The target is ureidoglycolate hydrolase, with this sequence: MAAQEQTVVELQAQLISPEAFEPFGQLIGPTHDGKEFDQEDAQLVLDKGTPRFYIMRLPKRGLCFSRITYHASVTQCLGGLNPGQPWYMVVAAPSGSVAAYPQQQQLVAFKVPHGVFLKMKEGTWHAGPLFDGAEQMDFYNLELSDTNVVDHNTHDYASANGVTYRVLDC

Our starting design is a 63-residue minibinder: MTREEQIADLQVRLAGSKAALANIQALEAATPDGDFSDLELKYANAEEQNIIALREKQLAELQ

Backbone model:
């Protein structure tokens, strides 16, 4: 029954910024309409399947997670649609396999405001969107049509390690 | 990947998803109502059931 007992590990969230998020992807905010295309725009890899862009509705999840996932074949994008509702994403840099799942010191928790979206690099580990300020939230979600079928690569901390993470607000 | 390789890959992933769901449900059964992890376990249960359904559908279409 040791697998049923969980150690809670706390992760302090930080406010997301382009510099802090750079190892994991790009933070994309509004620009004026006349801005020319450049490297500050999300640099997307969508050509390994059929792009799927939709609004994903999630029920309240709270600020705990026990599983972390990466997608090897797409630069997934996520943005919250609910005004005034921040959300959280925990990430780690790409490692190439589930066996190389991120340990605690590799995890970074970000608080993400409304009005931006995240682009994650191919292979960036993520847990989220996490939120507790509303009973549901809607997210723009850009991925491939088969991402969750053939490219959903998950490590389960609770089952494998007896660990559940809790994100602390900032 | 060939069709046969796609089927084999999905069978492995599906078996993994079913094992993961069983582990999630065991943790849920051992976790008191209102515990800090309650919502995460409910989310994990629903997510794994959705992934299983998608993989079963894709497998049926390939066979």
């Amino acid at each position: 029954m040791a697998a049923q007992e969980q150690t809670v590990v706390e992760l302090q969230a930080q406010l997301i910024s382009p510099e802090a998020f750079e190892p994991f992807g790009q933070l994309i905010g509004p620009t004026h309409d006349g801005k020319e295309f450049d490297q500050e725009d999300a640099q997307l890899v969508l050509d390994k399947g059929t792009p799927r862009f939709y609004i994903m509705r999630l029920p309240k999840r709270g600020l705990c997670f026990s599983r972390i996932t990466y997608h090897a074949s797409v630069t997934q994008c996520l943005g919250g649609l609910n005004p005034g509702q921040p959300w959280y994403m925990v990430v780690a840099a790409p490692s190439g396999s589930v066996a190389a799942y991120p340990q605690q010191q590799q995890l970074v928790a970000f608080k993400v405001p409304h009005g931006v979206f995240l682009k994650m690099k191919e292979g960036t580990w993520h847990a989220g969107p996490l939120f507790d300020g509303a009973e549901q939230m809607d997210f723009y979600n850009l991925e491939l049509s088969d991402t969750n079928v053939v490219d959903h690569n998950t490590h389960d901390y609770a089952s494998a390690n007896g660990v559940t993470y809790r994100v602390l607000d900032c | 990947m060939t069709r046969e390789e796609q089927i084999a890959d999905l069978q492995v992933r599906l078996a993994g998803s079913k094992a993961a769901l069983a582990n999630i449900q065991a943790l849920e059964a051992a976790t008191p109502d209102g515990d800090f992890s309650d919502l995460e376990l409910k989310y994990a249960n629903a997510e794994e059931q959705n992934i299983i359904a998608l993989r079963e559908k894709q497998l049926a279409e390939l066979q």

The site is built largely from target loops. On one side, the target's K60, R61 and R67 form a basic patch around C64, F65 and S66, facing residues 39 to 48 of the binder's second helix. On the other, the target's V149, V150 and H152 meet the binder's R13, I51, R55 and Q58. Every structure and every effect on binding here comes from computation, with nothing measured. Each step is compared with the best design so far, which we'll call the parent.

We begin with L27->F, and the binder bearing it is predicted to perform far worse than the parent. L27, on the first helix, rests against the target's A158. With phenylalanine there is no reliable model of the complex, so we can only suspect that the rigid ring fits poorly here.

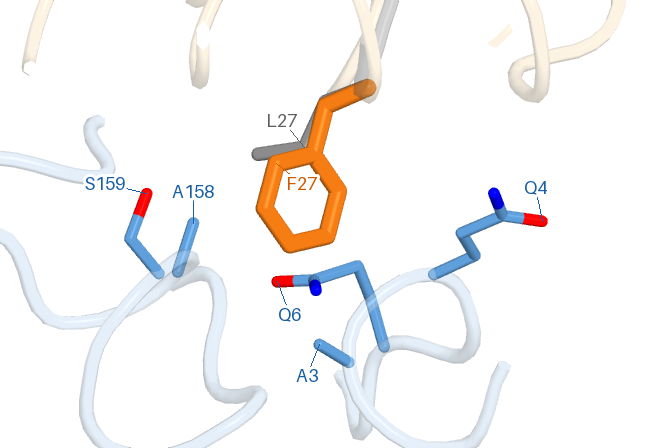
L27->F laid onto the parent's pose near target Q6, A158 and S159, with the old side chain gray, the new one orange and target residues blue. Each close-up shows one of several predicted models, with close polar atoms joined by dashes; some don't hold up in repeat predictions, and the text doesn't count them.

The E40->N substitution, on the second helix, boosts predicted affinity. Glutamate forms a salt bridge with the target's R61 and hydrogen bonds to S66 and its backbone. Asparagine gives up the bridge and the backbone bond, but keeps the other S66 bond and the packing against C64 and F65. A shorter, neutral amide may simply fit this loop better. We carry N40 forward.

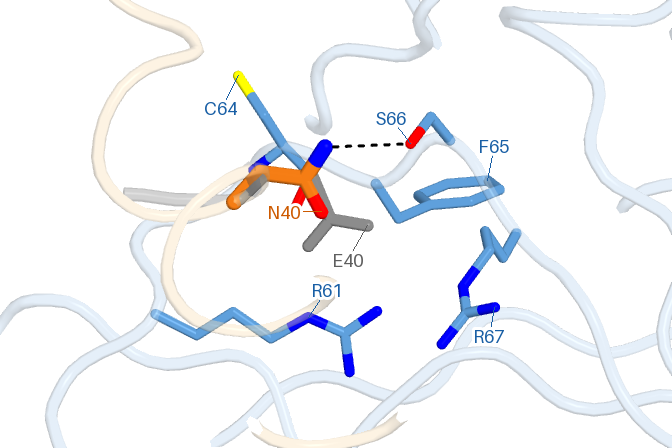
E40->N beside target R61, C64, F65 and S66.

For I51->V, the direction of predicted binding is sharply downward. Isoleucine lies against the target's H152, whereas valine, one carbon smaller, only grazes H152 and N148. This position appears to need the reach.

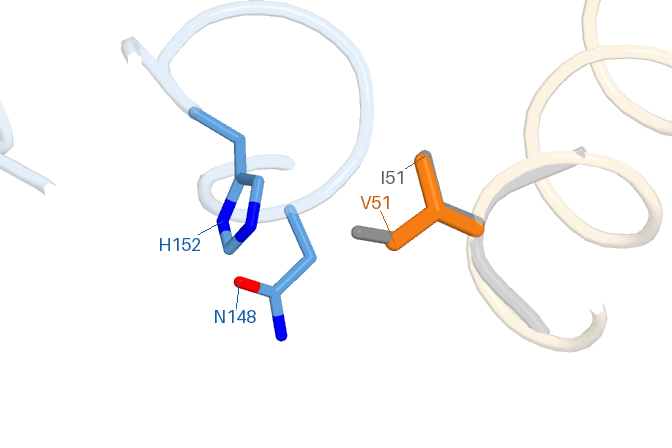
I51->V with target N148 and H152.

Given Y43->D/E47->W, the variant is expected to fall far short of the parent. The binder's Y43 leans on the target's R61, and its E47 pairs with the target's R67. The variant has no trustworthy bound structure. Losing the ring, losing the charge pair or adding bulk could each matter, and we can't separate them.

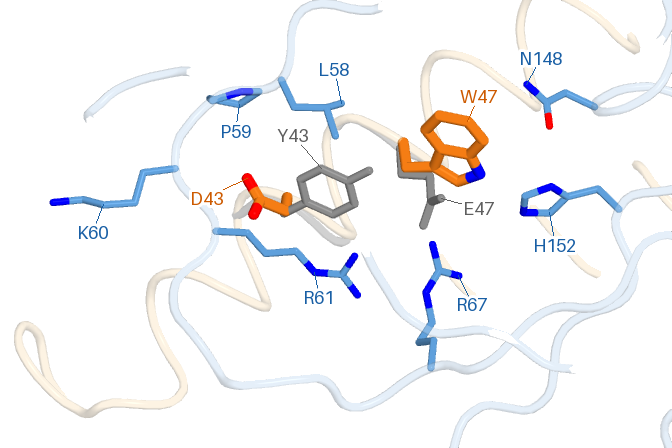
Y43->D/E47->W laid onto the parent's pose, with target P59, R61, R67 and H152.

The binder bearing A44->D is predicted to outperform the parent. Alanine only brushes the target's R67, while aspartate packs against it and makes salt bridges to both R61 and R67. The binder's N40 also gains a hydrogen bond to R61. A carboxylate between two arginines plausibly explains the gain, and D44 joins N40 in the parent.

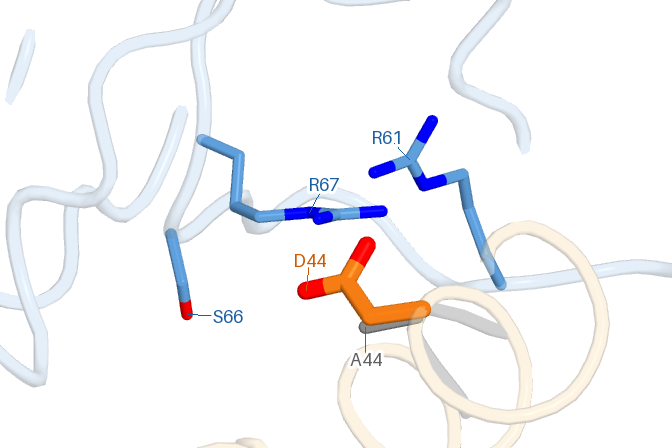
A44->D with target R61, S66 and R67.

The F36->D substitution, in the loop between the binder's helices, leaves predicted affinity about level. The ring's packing against the target's C64 and R166 gives way to a salt bridge with R166, and the binder's D44 picks up a hydrogen bond to target S66. That looks like an even trade, and the parent keeps F36.

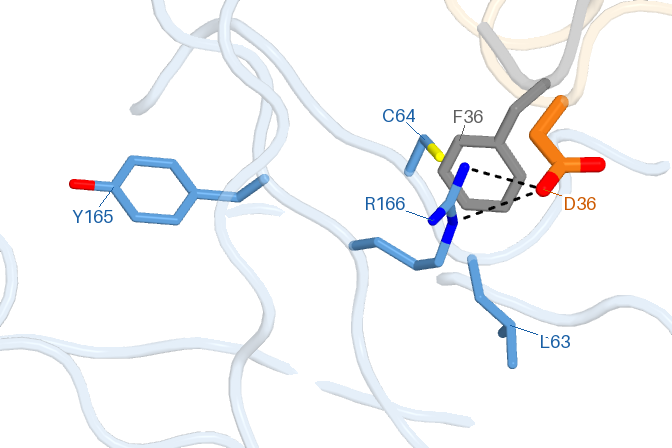
F36->D near target C64 and R166.

With A26->F/E48->Y, computed binding heads steeply down. In the parent, A26 hardly reaches the target's M1, and E48 forms a salt bridge with the target's R67. The variant can't be placed with confidence. Removing an acid from the basic patch is a reasonable suspect, but so is the new ring at binder position 26.

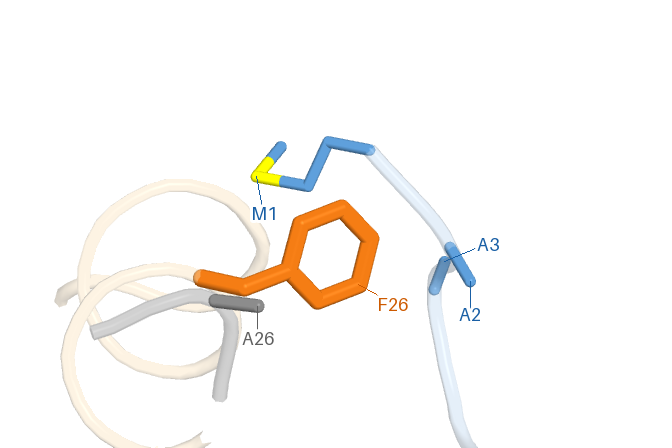
A26->F laid onto the parent's pose, beside target M1, A2 and A3.

Given D44->I, we expect binding far below the parent's. Isoleucine can't reproduce aspartate's salt bridges to the target's R61 and R67, and no convincing complex emerges. A branched hydrocarbon is probably a poor neighbour for two charged groups.

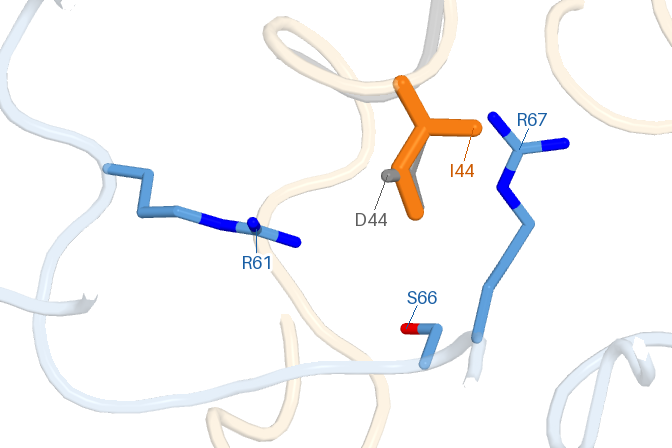
D44->I laid onto the parent's pose, with target R61, S66 and R67.

The binder bearing I24->Q, on the first helix, is predicted to underperform the parent by a wide margin. Isoleucine makes only glancing contact with the target's R67 and D156, while glutamine packs against R67 and hydrogen bonds to it. Elsewhere, binder R13 gains a bond to the target's H152 backbone, binder L27 shifts from target A158 to Q6, and binder N40 loses its bond to target R61. These mixed changes don't explain so large a drop.

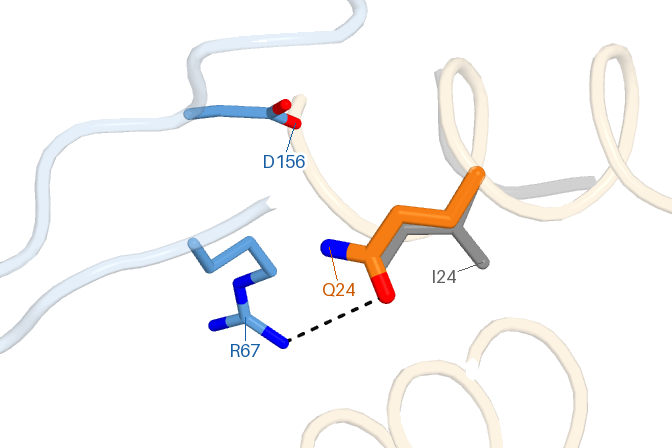
I24->Q with target R67 and D156.

The R55->F substitution severely compromises predicted affinity. Arginine lies against the target's V149 and donates a hydrogen bond to its backbone. Phenylalanine can't make that bond and has a very different shape, but without a dependable pose, the cause stays open.

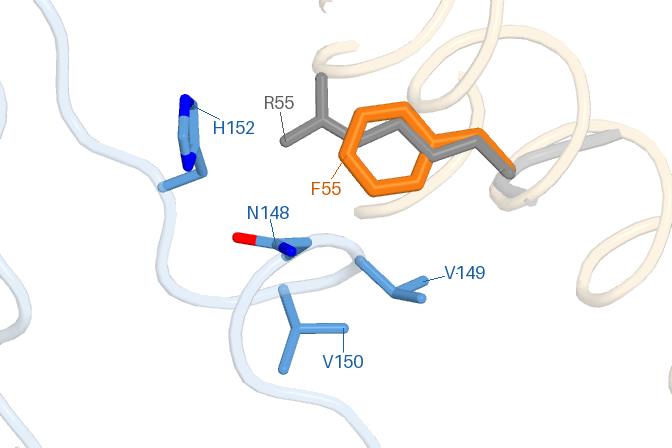
R55->F laid onto the parent's pose, near target V149, V150 and H152.

For D44->S, predicted binding again moves far downward, with no credible bound arrangement. Serine is small and polar, but has no charge to offer the target's R61 and R67. That supports a role for the carboxylate, although charge can't be the whole story, since the earlier designs with alanine here do dock.

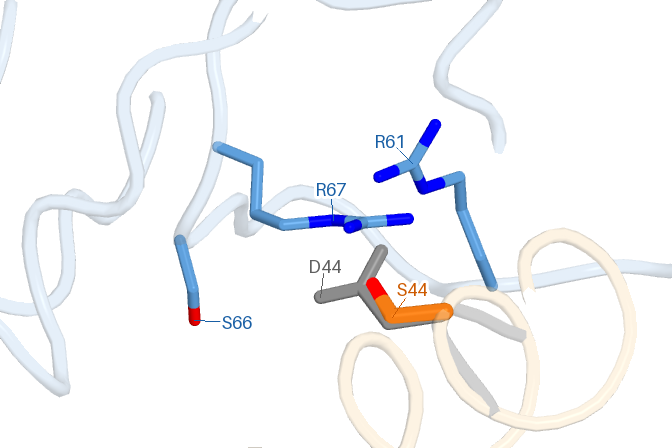
D44->S laid onto the parent's pose, with target R61, S66 and R67.

Given D38->S/Q58->R, the variant is expected to surpass the parent. Binder position 38 has no lasting target contact either way, and arginine at 58 packs against the target's V149, as glutamine does. The contacts change elsewhere. Binder R13 gains a bond to the target's H152 backbone, binder L27 moves from target A158 to Q6, and binder N40 swaps its hydrogen bond to target R61 for packing. Much the same shifts accompany I24->Q, so they are a weak explanation. We can't credit either substitution alone, and both go forward.

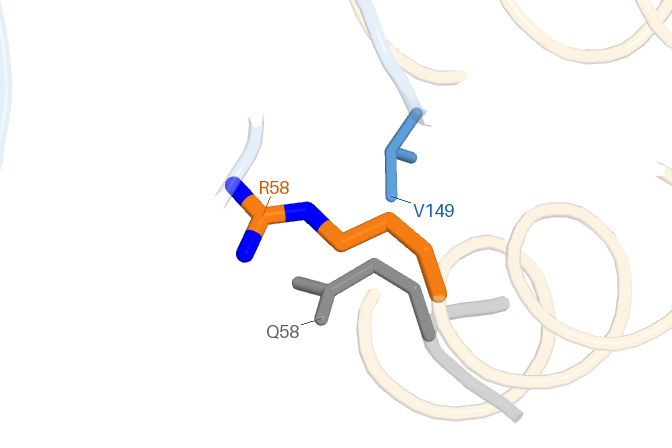
Q58->R beside target V149.

The binder bearing L39->K is predicted to perform like the parent. Leucine rests on the target's K60 and R61. Lysine keeps the R61 contact but brings a positive charge close to K60, a repulsion that its flexibility and the solvent may soften. L39 stays.

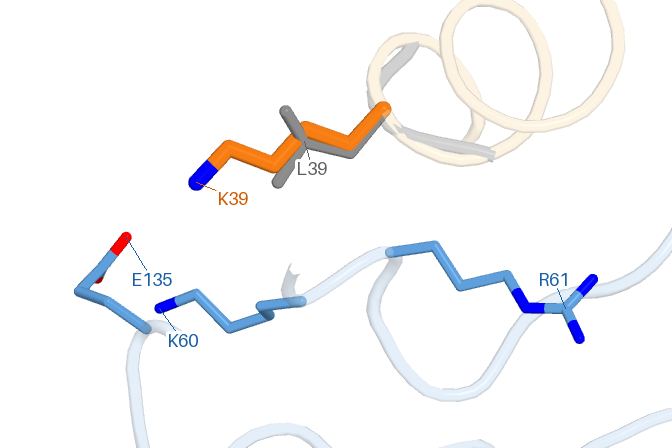
L39->K with target K60, R61 and E135.

The R13->K substitution, on the first helix, spares predicted affinity. Arginine hydrogen bonds to the target's N153 and to the backbone of V150 and H152, besides packing against V150. Lysine retains only the packing, and the binder's R55 loses its own bond to the H152 backbone. Those bonds apparently add little net benefit, perhaps because water competes for them. The parent keeps R13.

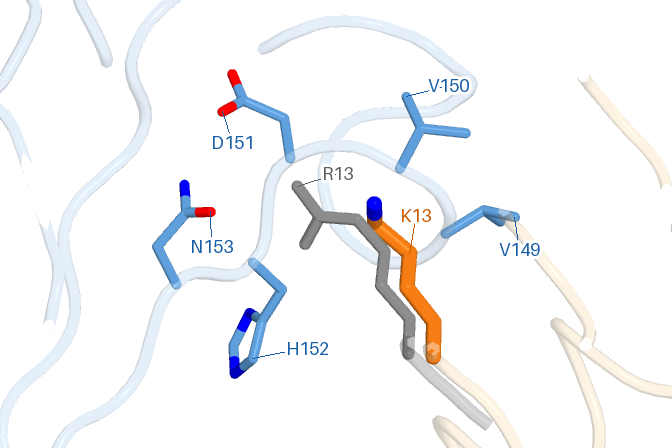
R13->K near target V150, H152 and N153.

For Y43->V/I51->M, predicted binding shows no real movement. Tyrosine covers the target's L58, P59 and R61, and valine keeps the last two. Methionine holds isoleucine's contact with target H152 and adds N148. Around them, the binder's N40, D44 and E47 make new polar contacts with target R61, while N40's packing on R61, E47's bridge to target R67 and binder R55's bond to H152 disappear. Gains may offset losses, or both substitutions may be neutral. Neither is kept.

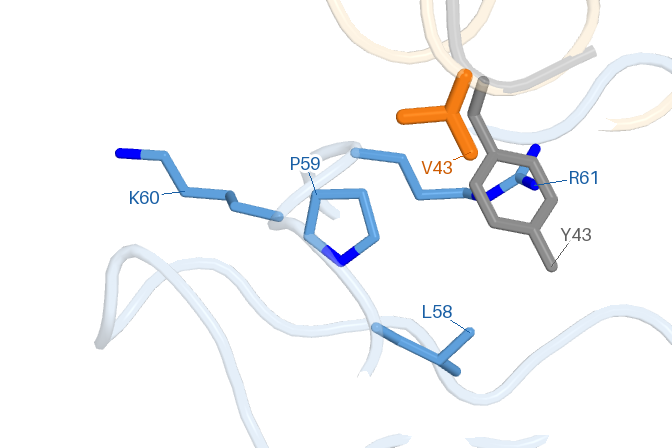
Y43->V with target L58, P59 and R61.

Given R55->I, the variant is expected to roughly equal the parent. Isoleucine loses arginine's bonds to the backbone of the target's V149 and H152, and only skims V149. However, the binder's L10 and L54 now pack against V149, and its I51 against target N148, which may compensate. So lost hydrogen bonds alone are unlikely to explain the phenylalanine result, and shape seems the better guess. R55 stays.

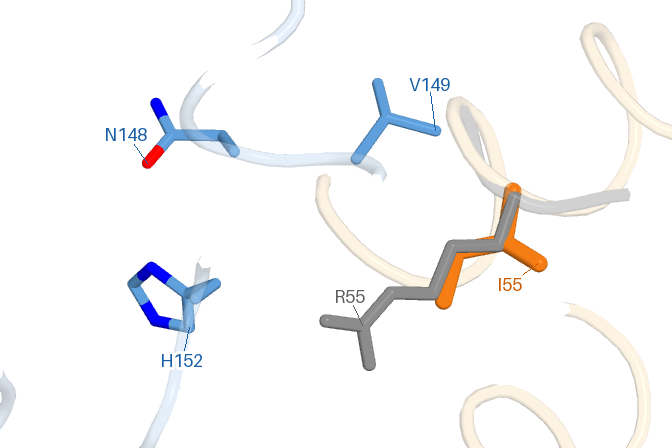
R55->I with target N148, V149 and H152.

The best design overall therefore carries D38->S/E40->N/A44->D/Q58->R. It is predicted to bind far better than the start, and its interface is modelled with confidence.

Here is its sequence: MTREEQIADLQVRLAGSKAALANIQALEAATPDGDFSSLNLKYDNAEEQNIIALREKRLAELQ

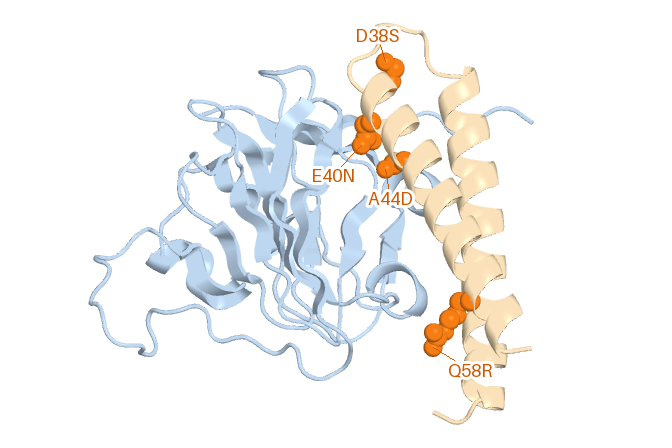
The whole final complex, with the target pale blue, the binder pale orange and the side chains that differ from the start as orange spheres.

So what does this target want from a binder? At the basic patch, the predictions favor a helix presenting D44, E47 and E48 to the target's R67. The evidence is clearest at binder position 44, where aspartate ranks above alanine, serine and isoleucine, while 47 and 48 change only in paired substitutions. Acid isn't preferred everywhere, because at binder position 40 the shorter, neutral asparagine beats glutamate.

At the other patch, the predictions favor a hydrophobic side chain at binder position 51 long enough to reach the target's H152: isoleucine, or possibly methionine. They also favor the binder's R58, against target V149, together with S38. Other binder positions leave room for choice, accepting lysine at 13 or 39, aspartate at 36 and isoleucine at 55.

They argue against phenylalanine at binder positions 27 and 55, glutamine at 24, valine at 51, serine or isoleucine at 44, and both pairs that replace an acid at 47 or 48 with an aromatic ring. Taken together, they favor matching the target's charge and shape over simply adding hydrogen bonds.